# Shaping a minibinder for an archaeal nucleotidyl transferase domain

This site posed a mixed chemical problem. Its helices and loops placed hydrocarbon and aromatic side chains among acidic and basic ones, so a binder had to cover greasy surface without stranding charges. The target was a polymerase nucleotidyl transferase domain-containing protein from Pyrodictiaceae, possibly just one domain of it, and the binder was a 93-residue helical miniprotein.

Target sequence: MSRSYSDVLLEVMLERASLLKSWRQLVKKAVDAIKEVCPEAHVYITGSIVKGEWIAASDIDLIIVLTREPDMREAARIIEHVWKKLGLLHTHPLEIHVTGPEGLERYKRKGVLVQLA

Starting binder: SEERKKLLEAVRIQFFVERILKAARKLRKLGYSKEEAARIIEFNFRSEVRFWGISRKELEDALRLLKEHVESQGKPDEELLAVVKFLKKMLSQ

Backbone model:
């Protein structure tokens, strides 16, 4: 039985929707993983998921705020740690941003943030 | 199945391209300069290529899709042009 591109895309979107529906569970696991490597970090969530406006194409926007501005290598290591601990697939809906106090101010000016940790 | 694997690779490329485009929009919205946004996108993109094991063929397909998107714009986004340059650079190595 052959499968179309549309069938595979639908499967991926249904998997994403399942994660989005249970986003609090996913985010709790992410916060635990973050605290393993950055115990002093503050973690926020923002975007359409916070506003209750999400669809299957939406992301869960997670903002990790360190005590100082990270360089990009440090940010990448933290993000990759979360991906590994959660066993995520490339098509996952979790969008992770690592920043410092100055970057947090940029996010606060642009939308609603809800602090998780 | 081999056919499912090929279809899944195509879906991965669509998500990869969409993630780049979405990042460009978010950084612009956050007030980053064009130069800062391009550097952030390039670094994050290299990280994703490494972590997810994105193949040369997948990168070639991503470049094609991004070029088509840029060409459909009346005034292409400079961040997207920088990503196209970056992909060309990666593929030349």
């Amino acid at each position: 039985m052959s499968r179309s591109y549309s069938d595979v895309l639908l499967e991926v979107m249904l998997e994403r929707a399942s994660l989005l529906k249970s986003w609090r569970q996913l985010v709790k696991k992410a916060v635990d993983a973050i605290k393993e490597v950055c115990p002093e970090a503050h973690v926020y969530i923002t975007g359409s998921i916070v506003k209750g406006e999400w669809i299957a194409a939406s992301d869960i926007d997670l903002i990790i705020v360190l005590t100082r501005e990270p360089d990009m290598r440090e940010a990448a290591r933290i993000i990759e740690h979360v991906w590994k601990k959660l066993g995520l697939l490339h098509t996952h809906p979790l969008e992770i941003h690592v920043t410092g106090p100055e970057g947090l101010e940029r996010y606060k000016r642009k939308g609603v943030l809800v602090q998780l940790a | 199945s081999e056919e499912r694997k090929k279809l899944l690779e195509a879906v991965r490329i669509q998500f990869f391209v969409e993630r780049i485009l979405k990042a460009a929009r978010k950084l612009r919205k956050l007030g980053y300069s064009k130069e800062e946004a391009a550097r952030i996108i390039e670094f994050n993109f290299r990280s994703e290529v490494r972590f997810w094991g994105i193949s040369r063929k997948e990168l070639e397909d991503a470049l094609r899709l991004l070029k088509e998107h840029v060409e459909s714009q009346g005034k292409p986004d400079e961040e997207l042009l920088a990503v196209v340059k970056f992909l060309k650079k990666m593929l030349s190595q």

All structures and effects described here were computed, with each model judged at its binding interface, and none was measured. Each mutant was made from the best design so far, the incumbent, and compared with it.

## Mutant 1: p.Phe51Glu

The p.Phe51Glu mutant was predicted to bind far more weakly, and could not be placed reliably on the target. In binder helix 2, Phe51 had rested against target Glu80, Trp83 and Lys84. Glutamate probably failed by removing an aromatic surface and bringing negative charge near target Glu80.

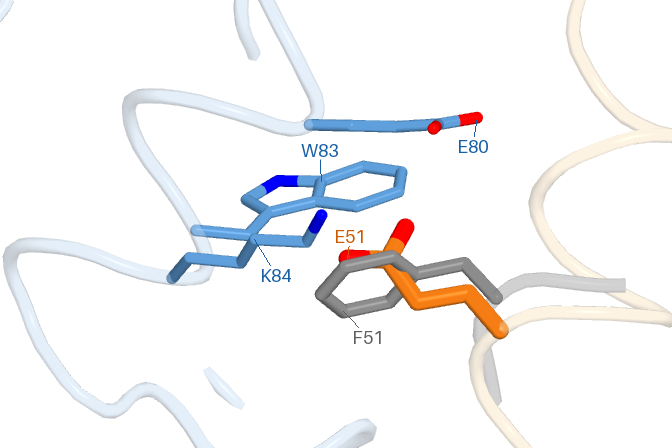
Substitution p.Phe51Glu overlaid on the earlier pose near target Glu80, Trp83 and Lys84, with the old side chain gray, the new one orange and target residues blue. Throughout, dashed lines are the polar contacts of just the one model drawn; some don't hold up in repeat predictions, and the text doesn't count them.

## Mutant 2: p.Phe43Leu

With p.Phe43Leu, predicted binding was essentially unchanged, and the incumbent stayed. Phe43, in binder helix 2, had covered target Met72, Arg73 and Ala76, whereas leucine reached only Met72. A smaller hydrophobic side chain apparently sufficed.

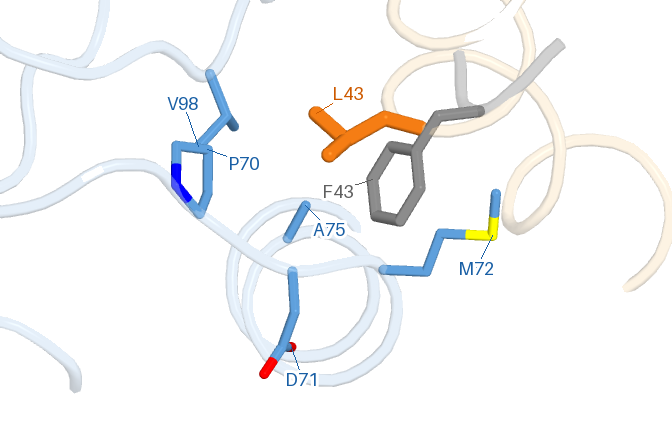
Substitution p.Phe43Leu near target Pro70, Met72 and Ala75, with the old binder overlaid on the new pose.

## Mutant 3: p.Ala23Ser

The p.Ala23Ser mutant was predicted to bind more tightly and became the incumbent. Ala23, in binder helix 1, had made no steady target contact, and serine only grazed target Glu95.

Elsewhere, binder Arg12 gained a salt bridge to target Glu15 and contact with Thr91, while binder Ile54 met target His90. Binder Arg4 no longer sat near the like-charged target Arg3, and binder Leu7 and Ala10 lost some packing. The benefit may have come from this resettling more than from the hydroxyl itself.

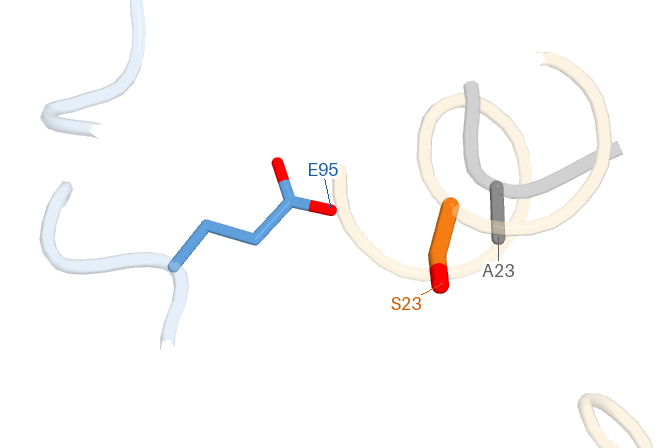
Substitution p.Ala23Ser beside target Glu95.

## Mutant 4: p.Leu8Lys

Substitution p.Leu8Lys weakened predicted binding and was dropped. Like leucine, lysine at this helix 1 position touched target Val8, and it added a salt bridge to target Glu11. Binder Arg50 also paired with target Glu80, and binder Tyr32 met target Arg106. These gains left the outcome unexplained.

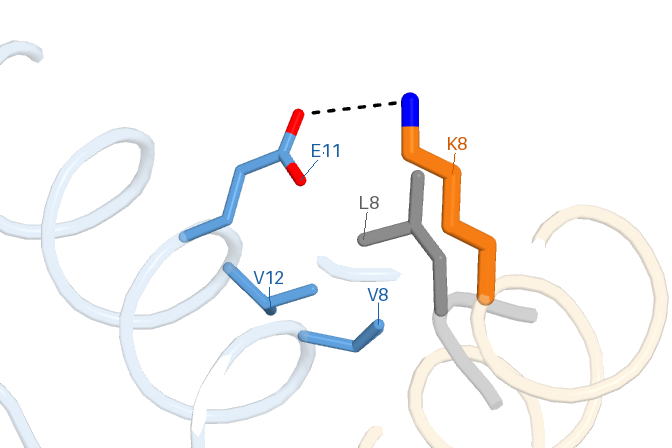
Substitution p.Leu8Lys among target Val8, Glu11 and Val12.

## Mutant 5: p.Arg12Lys

Although it conserved the charge, p.Arg12Lys was predicted to bind more weakly. Arg12, in binder helix 1, had formed a salt bridge with target Glu15 while lying against Thr91. Lysine did neither and touched target His90, with which binder Phe16 and Ile54 lost contact. Arginine's longer reach and flat guanidinium group probably suited the gap between the target's helix and loop.

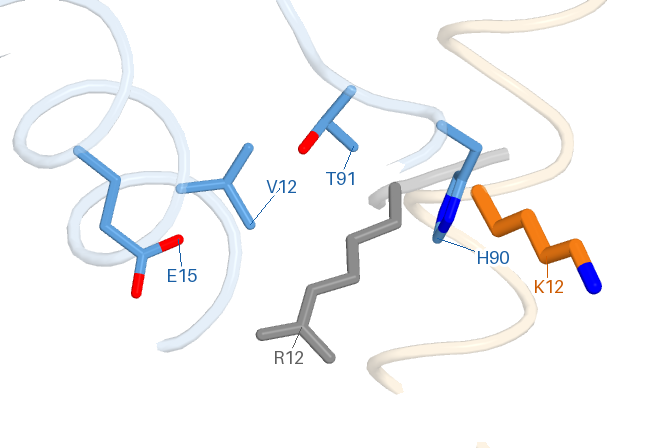
Substitution p.Arg12Lys near target Glu15, His90 and Thr91.

## Mutant 6: p.Arg19Leu

Predicted binding fell sharply with p.Arg19Leu, and no dependable complex emerged. From binder helix 1, Arg19 had hydrogen-bonded to the backbone of target His90 and His92, and had also bonded to and leaned against the His92 side chain. Leucine's side chain could donate no hydrogen bonds, which likely left this loop without an anchor.

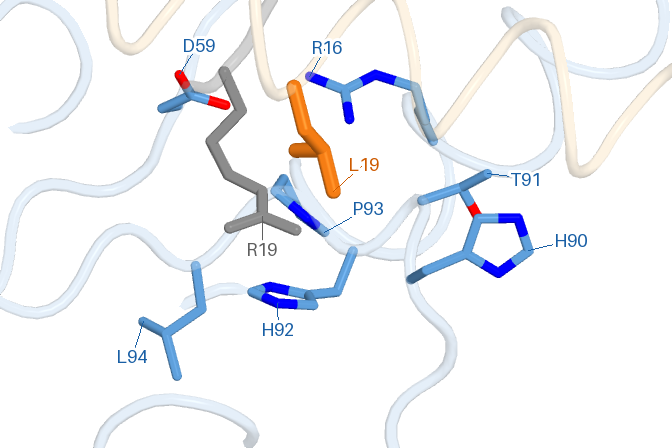
Substitution p.Arg19Leu overlaid on the earlier pose near target His90, Thr91 and His92.

## Mutant 7: p.Arg12Leu

The p.Arg12Leu mutant was predicted to bind much more weakly, with its position on the target uncertain. Leucine could not reproduce binder Arg12's salt bridge to target Glu15. Together with the lysine result, this suggested that neither positive charge nor hydrocarbon alone could replace arginine.

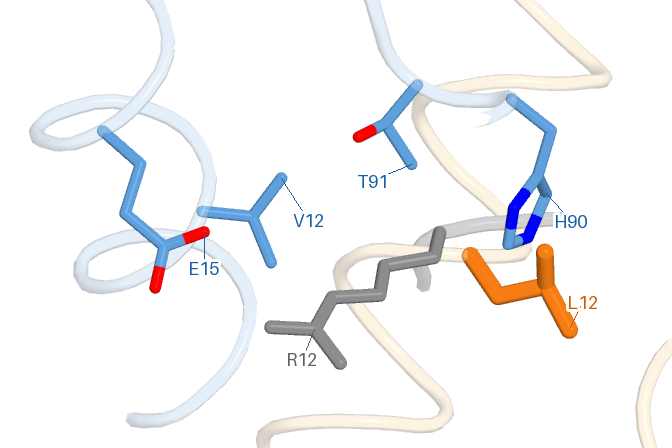
Substitution p.Arg12Leu overlaid on the earlier pose near target Val12, Glu15 and Thr91.

## Mutant 8: p.His69Ile

Weaker binding was predicted for p.His69Ile. His69, in binder helix 3, had lain against target Tyr5, but isoleucine made no lasting contact. Binder Leu66 also left that tyrosine, and binder Arg12 lost its salt bridge, outweighing new contacts at target Arg73 and Arg106. A flat ring may have fitted Tyr5 better than a branched chain.

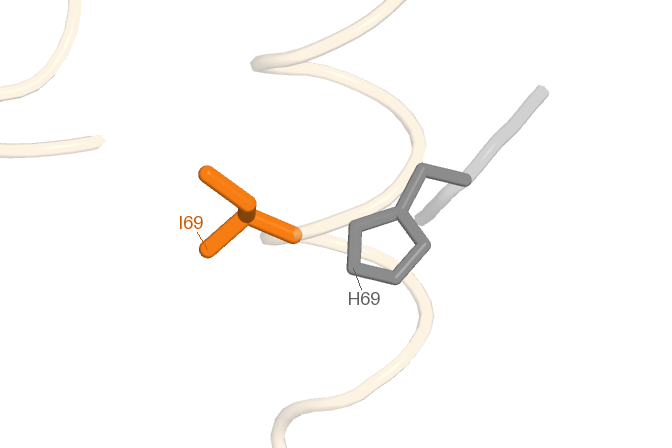
Substitution p.His69Ile, with the old binder overlaid on the new pose and no target residue near enough to draw.

## Mutant 9: p.Lys22Tyr

The p.Lys22Tyr mutant was predicted to bind more weakly. Lys22, in binder helix 1, had paired with target Asp59 and hydrogen-bonded to the backbone of Ala57. Tyrosine instead bonded to target Asp61 and lay against Glu95. A bulky ring may have been a poor match for this acidic patch, despite finding partners there.

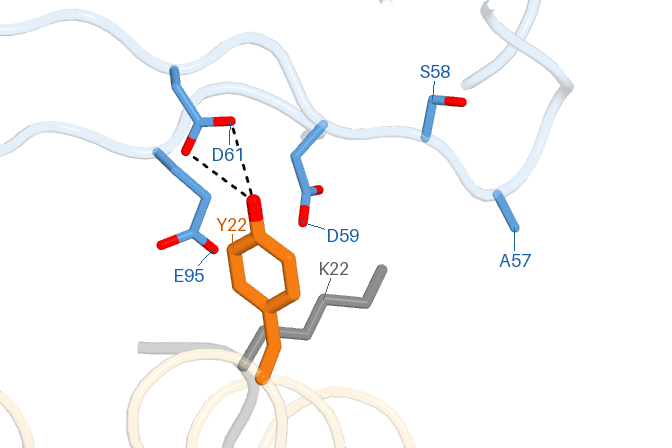
Substitution p.Lys22Tyr among target Ala57, Asp59, Asp61 and Glu95.

## Mutant 10: p.Ser47Arg

Substitution p.Ser47Arg tightened predicted binding and joined Ser23 in the incumbent. Ser47, in binder helix 2, had hydrogen-bonded to target Glu80. Arginine made a salt bridge to that residue and also covered target Ala76. Charge pairing and added packing apparently outweighed its closeness to the positive target Arg73, along with contacts lost by binder Lys22, Leu30 and Leu66.

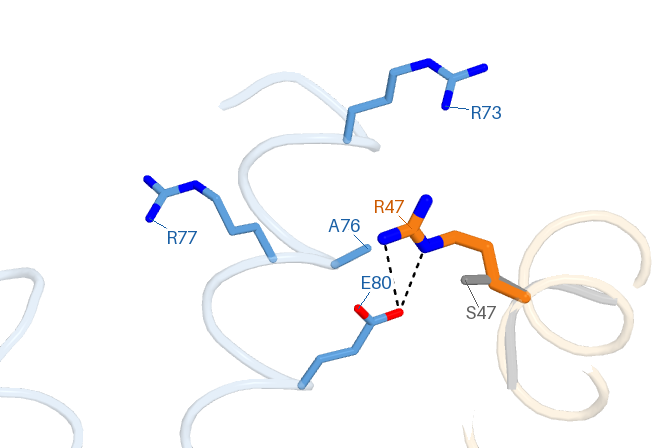
Substitution p.Ser47Arg near target Arg73, Ala76 and Glu80.

## Mutant 11: p.Glu48Ser

Predicted binding hardly moved with p.Glu48Ser, so the incumbent stood. Glu48, in binder helix 2, had rested on target Trp83, which serine only brushed. Binder Trp52 exchanged packing against target Leu88 for a hydrogen bond to its backbone. Glutamate's contact seemed dispensable, perhaps because binder Phe51 and Trp52 also covered Trp83.

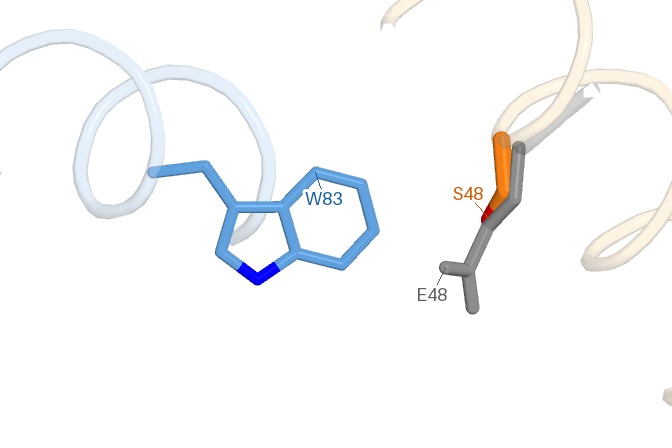
Substitution p.Glu48Ser beside target Trp83.

## Mutant 12: p.Lys22Asn

The p.Lys22Asn mutant was predicted to bind about as well as the incumbent and was not kept. Asparagine gave up binder Lys22's salt bridge to target Asp59 and only skimmed Asp59 and Glu95. The bridge thus appeared optional, and tyrosine's earlier penalty may have reflected bulk more than lost charge, although the backgrounds differed.

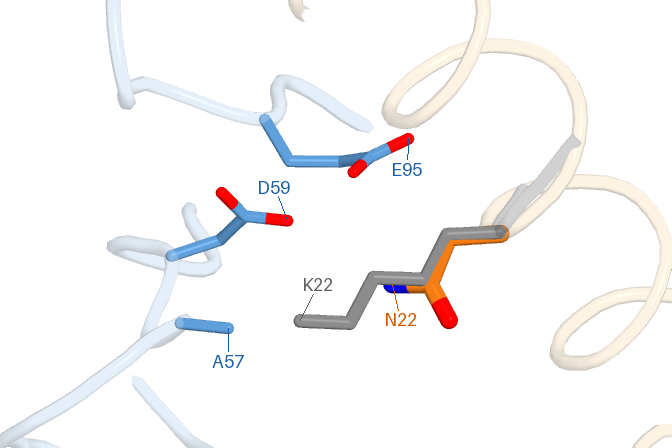
Substitution p.Lys22Asn near target Ala57, Asp59 and Glu95.

## Mutant 13: p.Leu8Lys

On the incumbent carrying Arg47, p.Leu8Lys left predicted binding much the same and was set aside. Leucine had touched target Val8 and Glu11, while lysine touched Val8 and Val12 and formed salt bridges with Glu11 and Glu15. In neither background did the extra charge pairing help, possibly because it barely repaid the cost of shedding water.

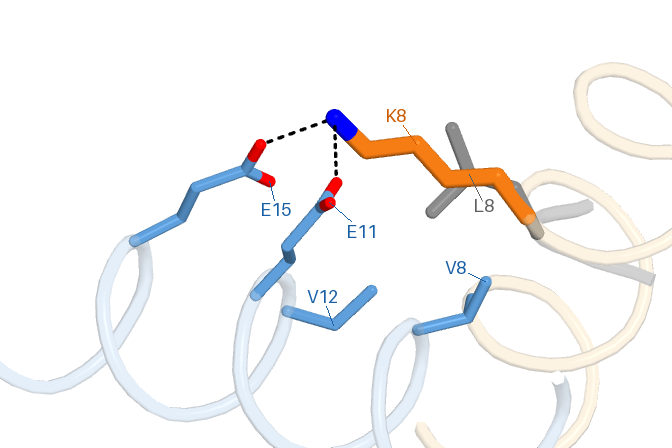
Substitution p.Leu8Lys among target Val8, Glu11, Val12 and Glu15.

## Mutant 14: p.Phe16Glu

Far weaker binding was predicted for p.Phe16Glu. Both side chains touched target His90 from binder helix 1, but with glutamate, binder Arg12 lost its salt bridge to target Glu15 and binder Arg19 lost its bond to the His90 backbone. The ring probably helped position both arginines, whereas a nearby carboxylate could have drawn them away.

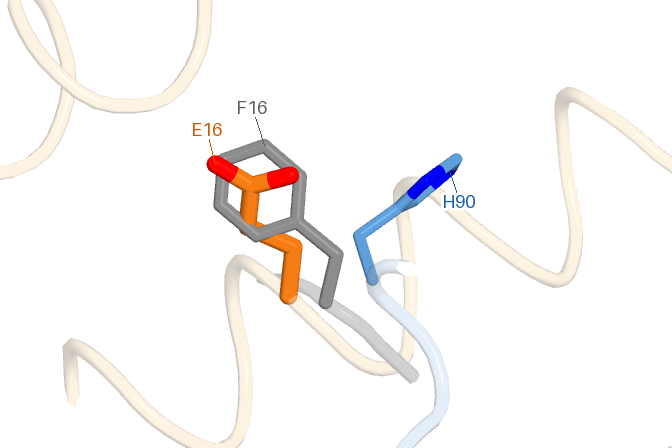
Substitution p.Phe16Glu beside target His90.

## Mutant 15: p.Ile13Thr

Substitution p.Ile13Thr made no clear difference to predicted binding and was not retained. At this helix 1 position, isoleucine and threonine both sat at the fringe of target His90. So marginal a contact presumably demanded little hydrophobic character.

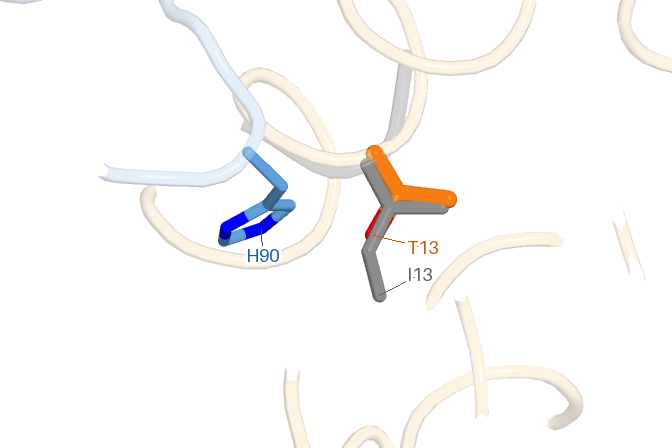
Substitution p.Ile13Thr beside target His90.

## Mutant 16: p.Glu9Arg

The charge reversal p.Glu9Arg was neutral for predicted binding, and the incumbent remained. Glu9, in binder helix 1, had hydrogen-bonded to target His90, while arginine found no consistent partner. That bond evidently contributed little, perhaps because water could replace it.

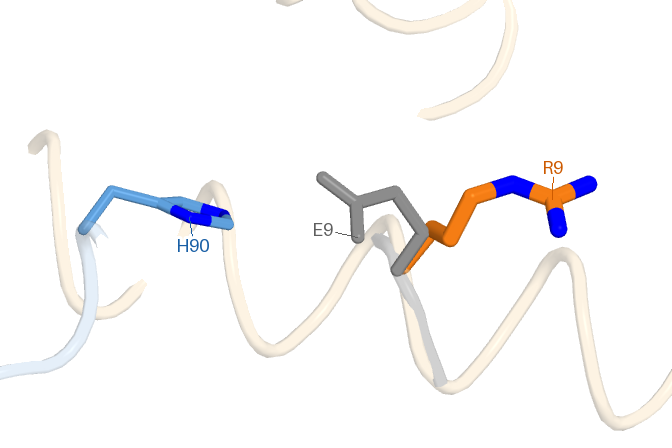
Substitution p.Glu9Arg beside target His90.

## Mutant 17: p.Glu48Tyr

With p.Glu48Tyr, predicted binding stayed level, so binder Glu48 was kept. Tyrosine extended the contact from target Trp83 to Ala76 and Glu80, and binder Trp52 shifted at target Leu88 as it had with serine. Small, acidic and aromatic side chains all performed alike, suggesting a permissive position.

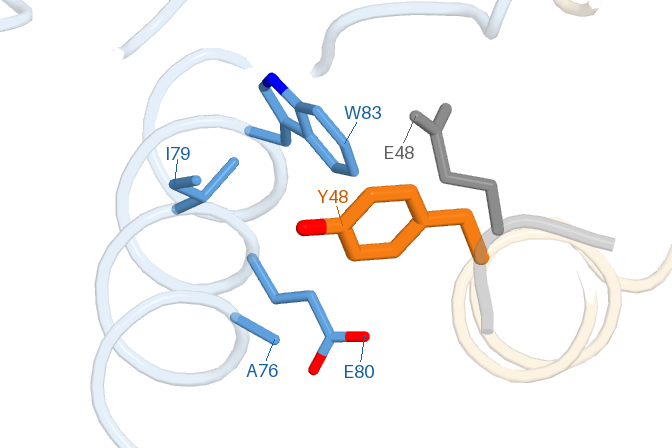
Substitution p.Glu48Tyr near target Ala76, Glu80 and Trp83.

## Mutant 18: p.Arg19His

The p.Arg19His mutant was predicted to bind more weakly. Histidine lost binder Arg19's hydrogen bonds to the target His90 backbone and His92, and settled against target Glu95. It fared better than leucine had in an earlier background, but probably lacked the reach to secure the loop.

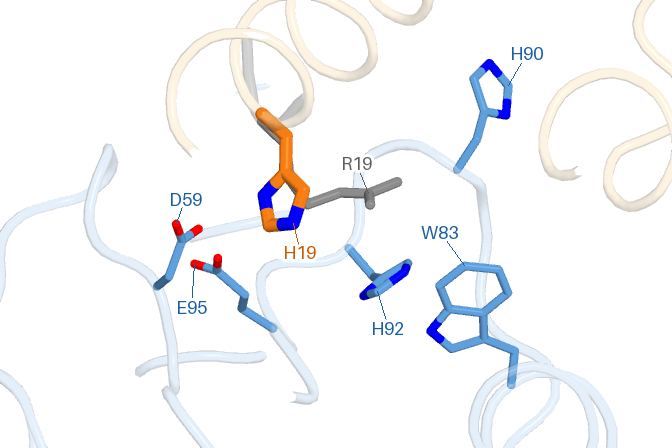
Substitution p.Arg19His near target His90, His92 and Glu95.

## The resulting design

The best design carried p.Ala23Ser and p.Ser47Arg. It was predicted to bind far more tightly than the starting binder, with a confidently modelled interface.

Final binder: SEERKKLLEAVRIQFFVERILKSARKLRKLGYSKEEAARIIEFNFRREVRFWGISRKELEDALRLLKEHVESQGKPDEELLAVVKFLKKMLSQ

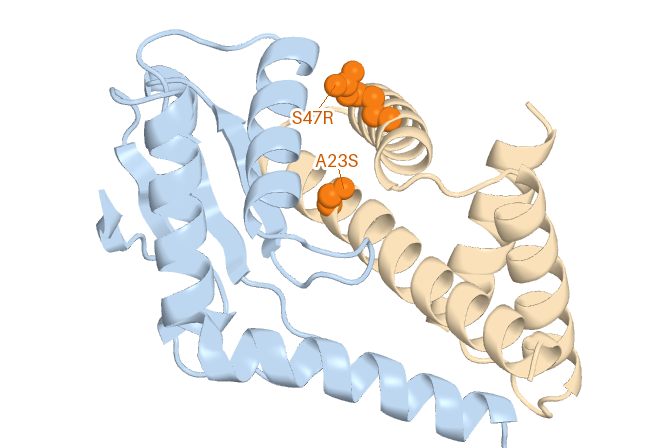
The whole final complex, with the target pale blue, the binder pale orange and the side chains that differ from the start as orange spheres.

## What this target wanted from a binder

The predictions favored a firm hold on the target's His90 to His92 loop. This called for arginine at binder position 19 to donate hydrogen bonds, arginine at 12 to reach target Glu15, and an aromatic ring at 16 against target His90. Along the target's Glu80 and Trp83 helix, they favored phenylalanine at binder position 51 and arginine at 47. Histidine at 69 was preferred to isoleucine beside target Tyr5, and serine at 23 helped, probably indirectly. Binder Val11, Phe15 and Trp52 made broad hydrophobic contacts but were never varied.

Binder positions 9, 13, 43 and 48 tolerated the substitutions tried, and position 22 accepted asparagine but not tyrosine. The predictions argued against replacing Phe16 or Phe51 with an acid, shortening Arg12 or Arg19, or expecting an added salt bridge, such as those from lysine at position 8, to help by itself.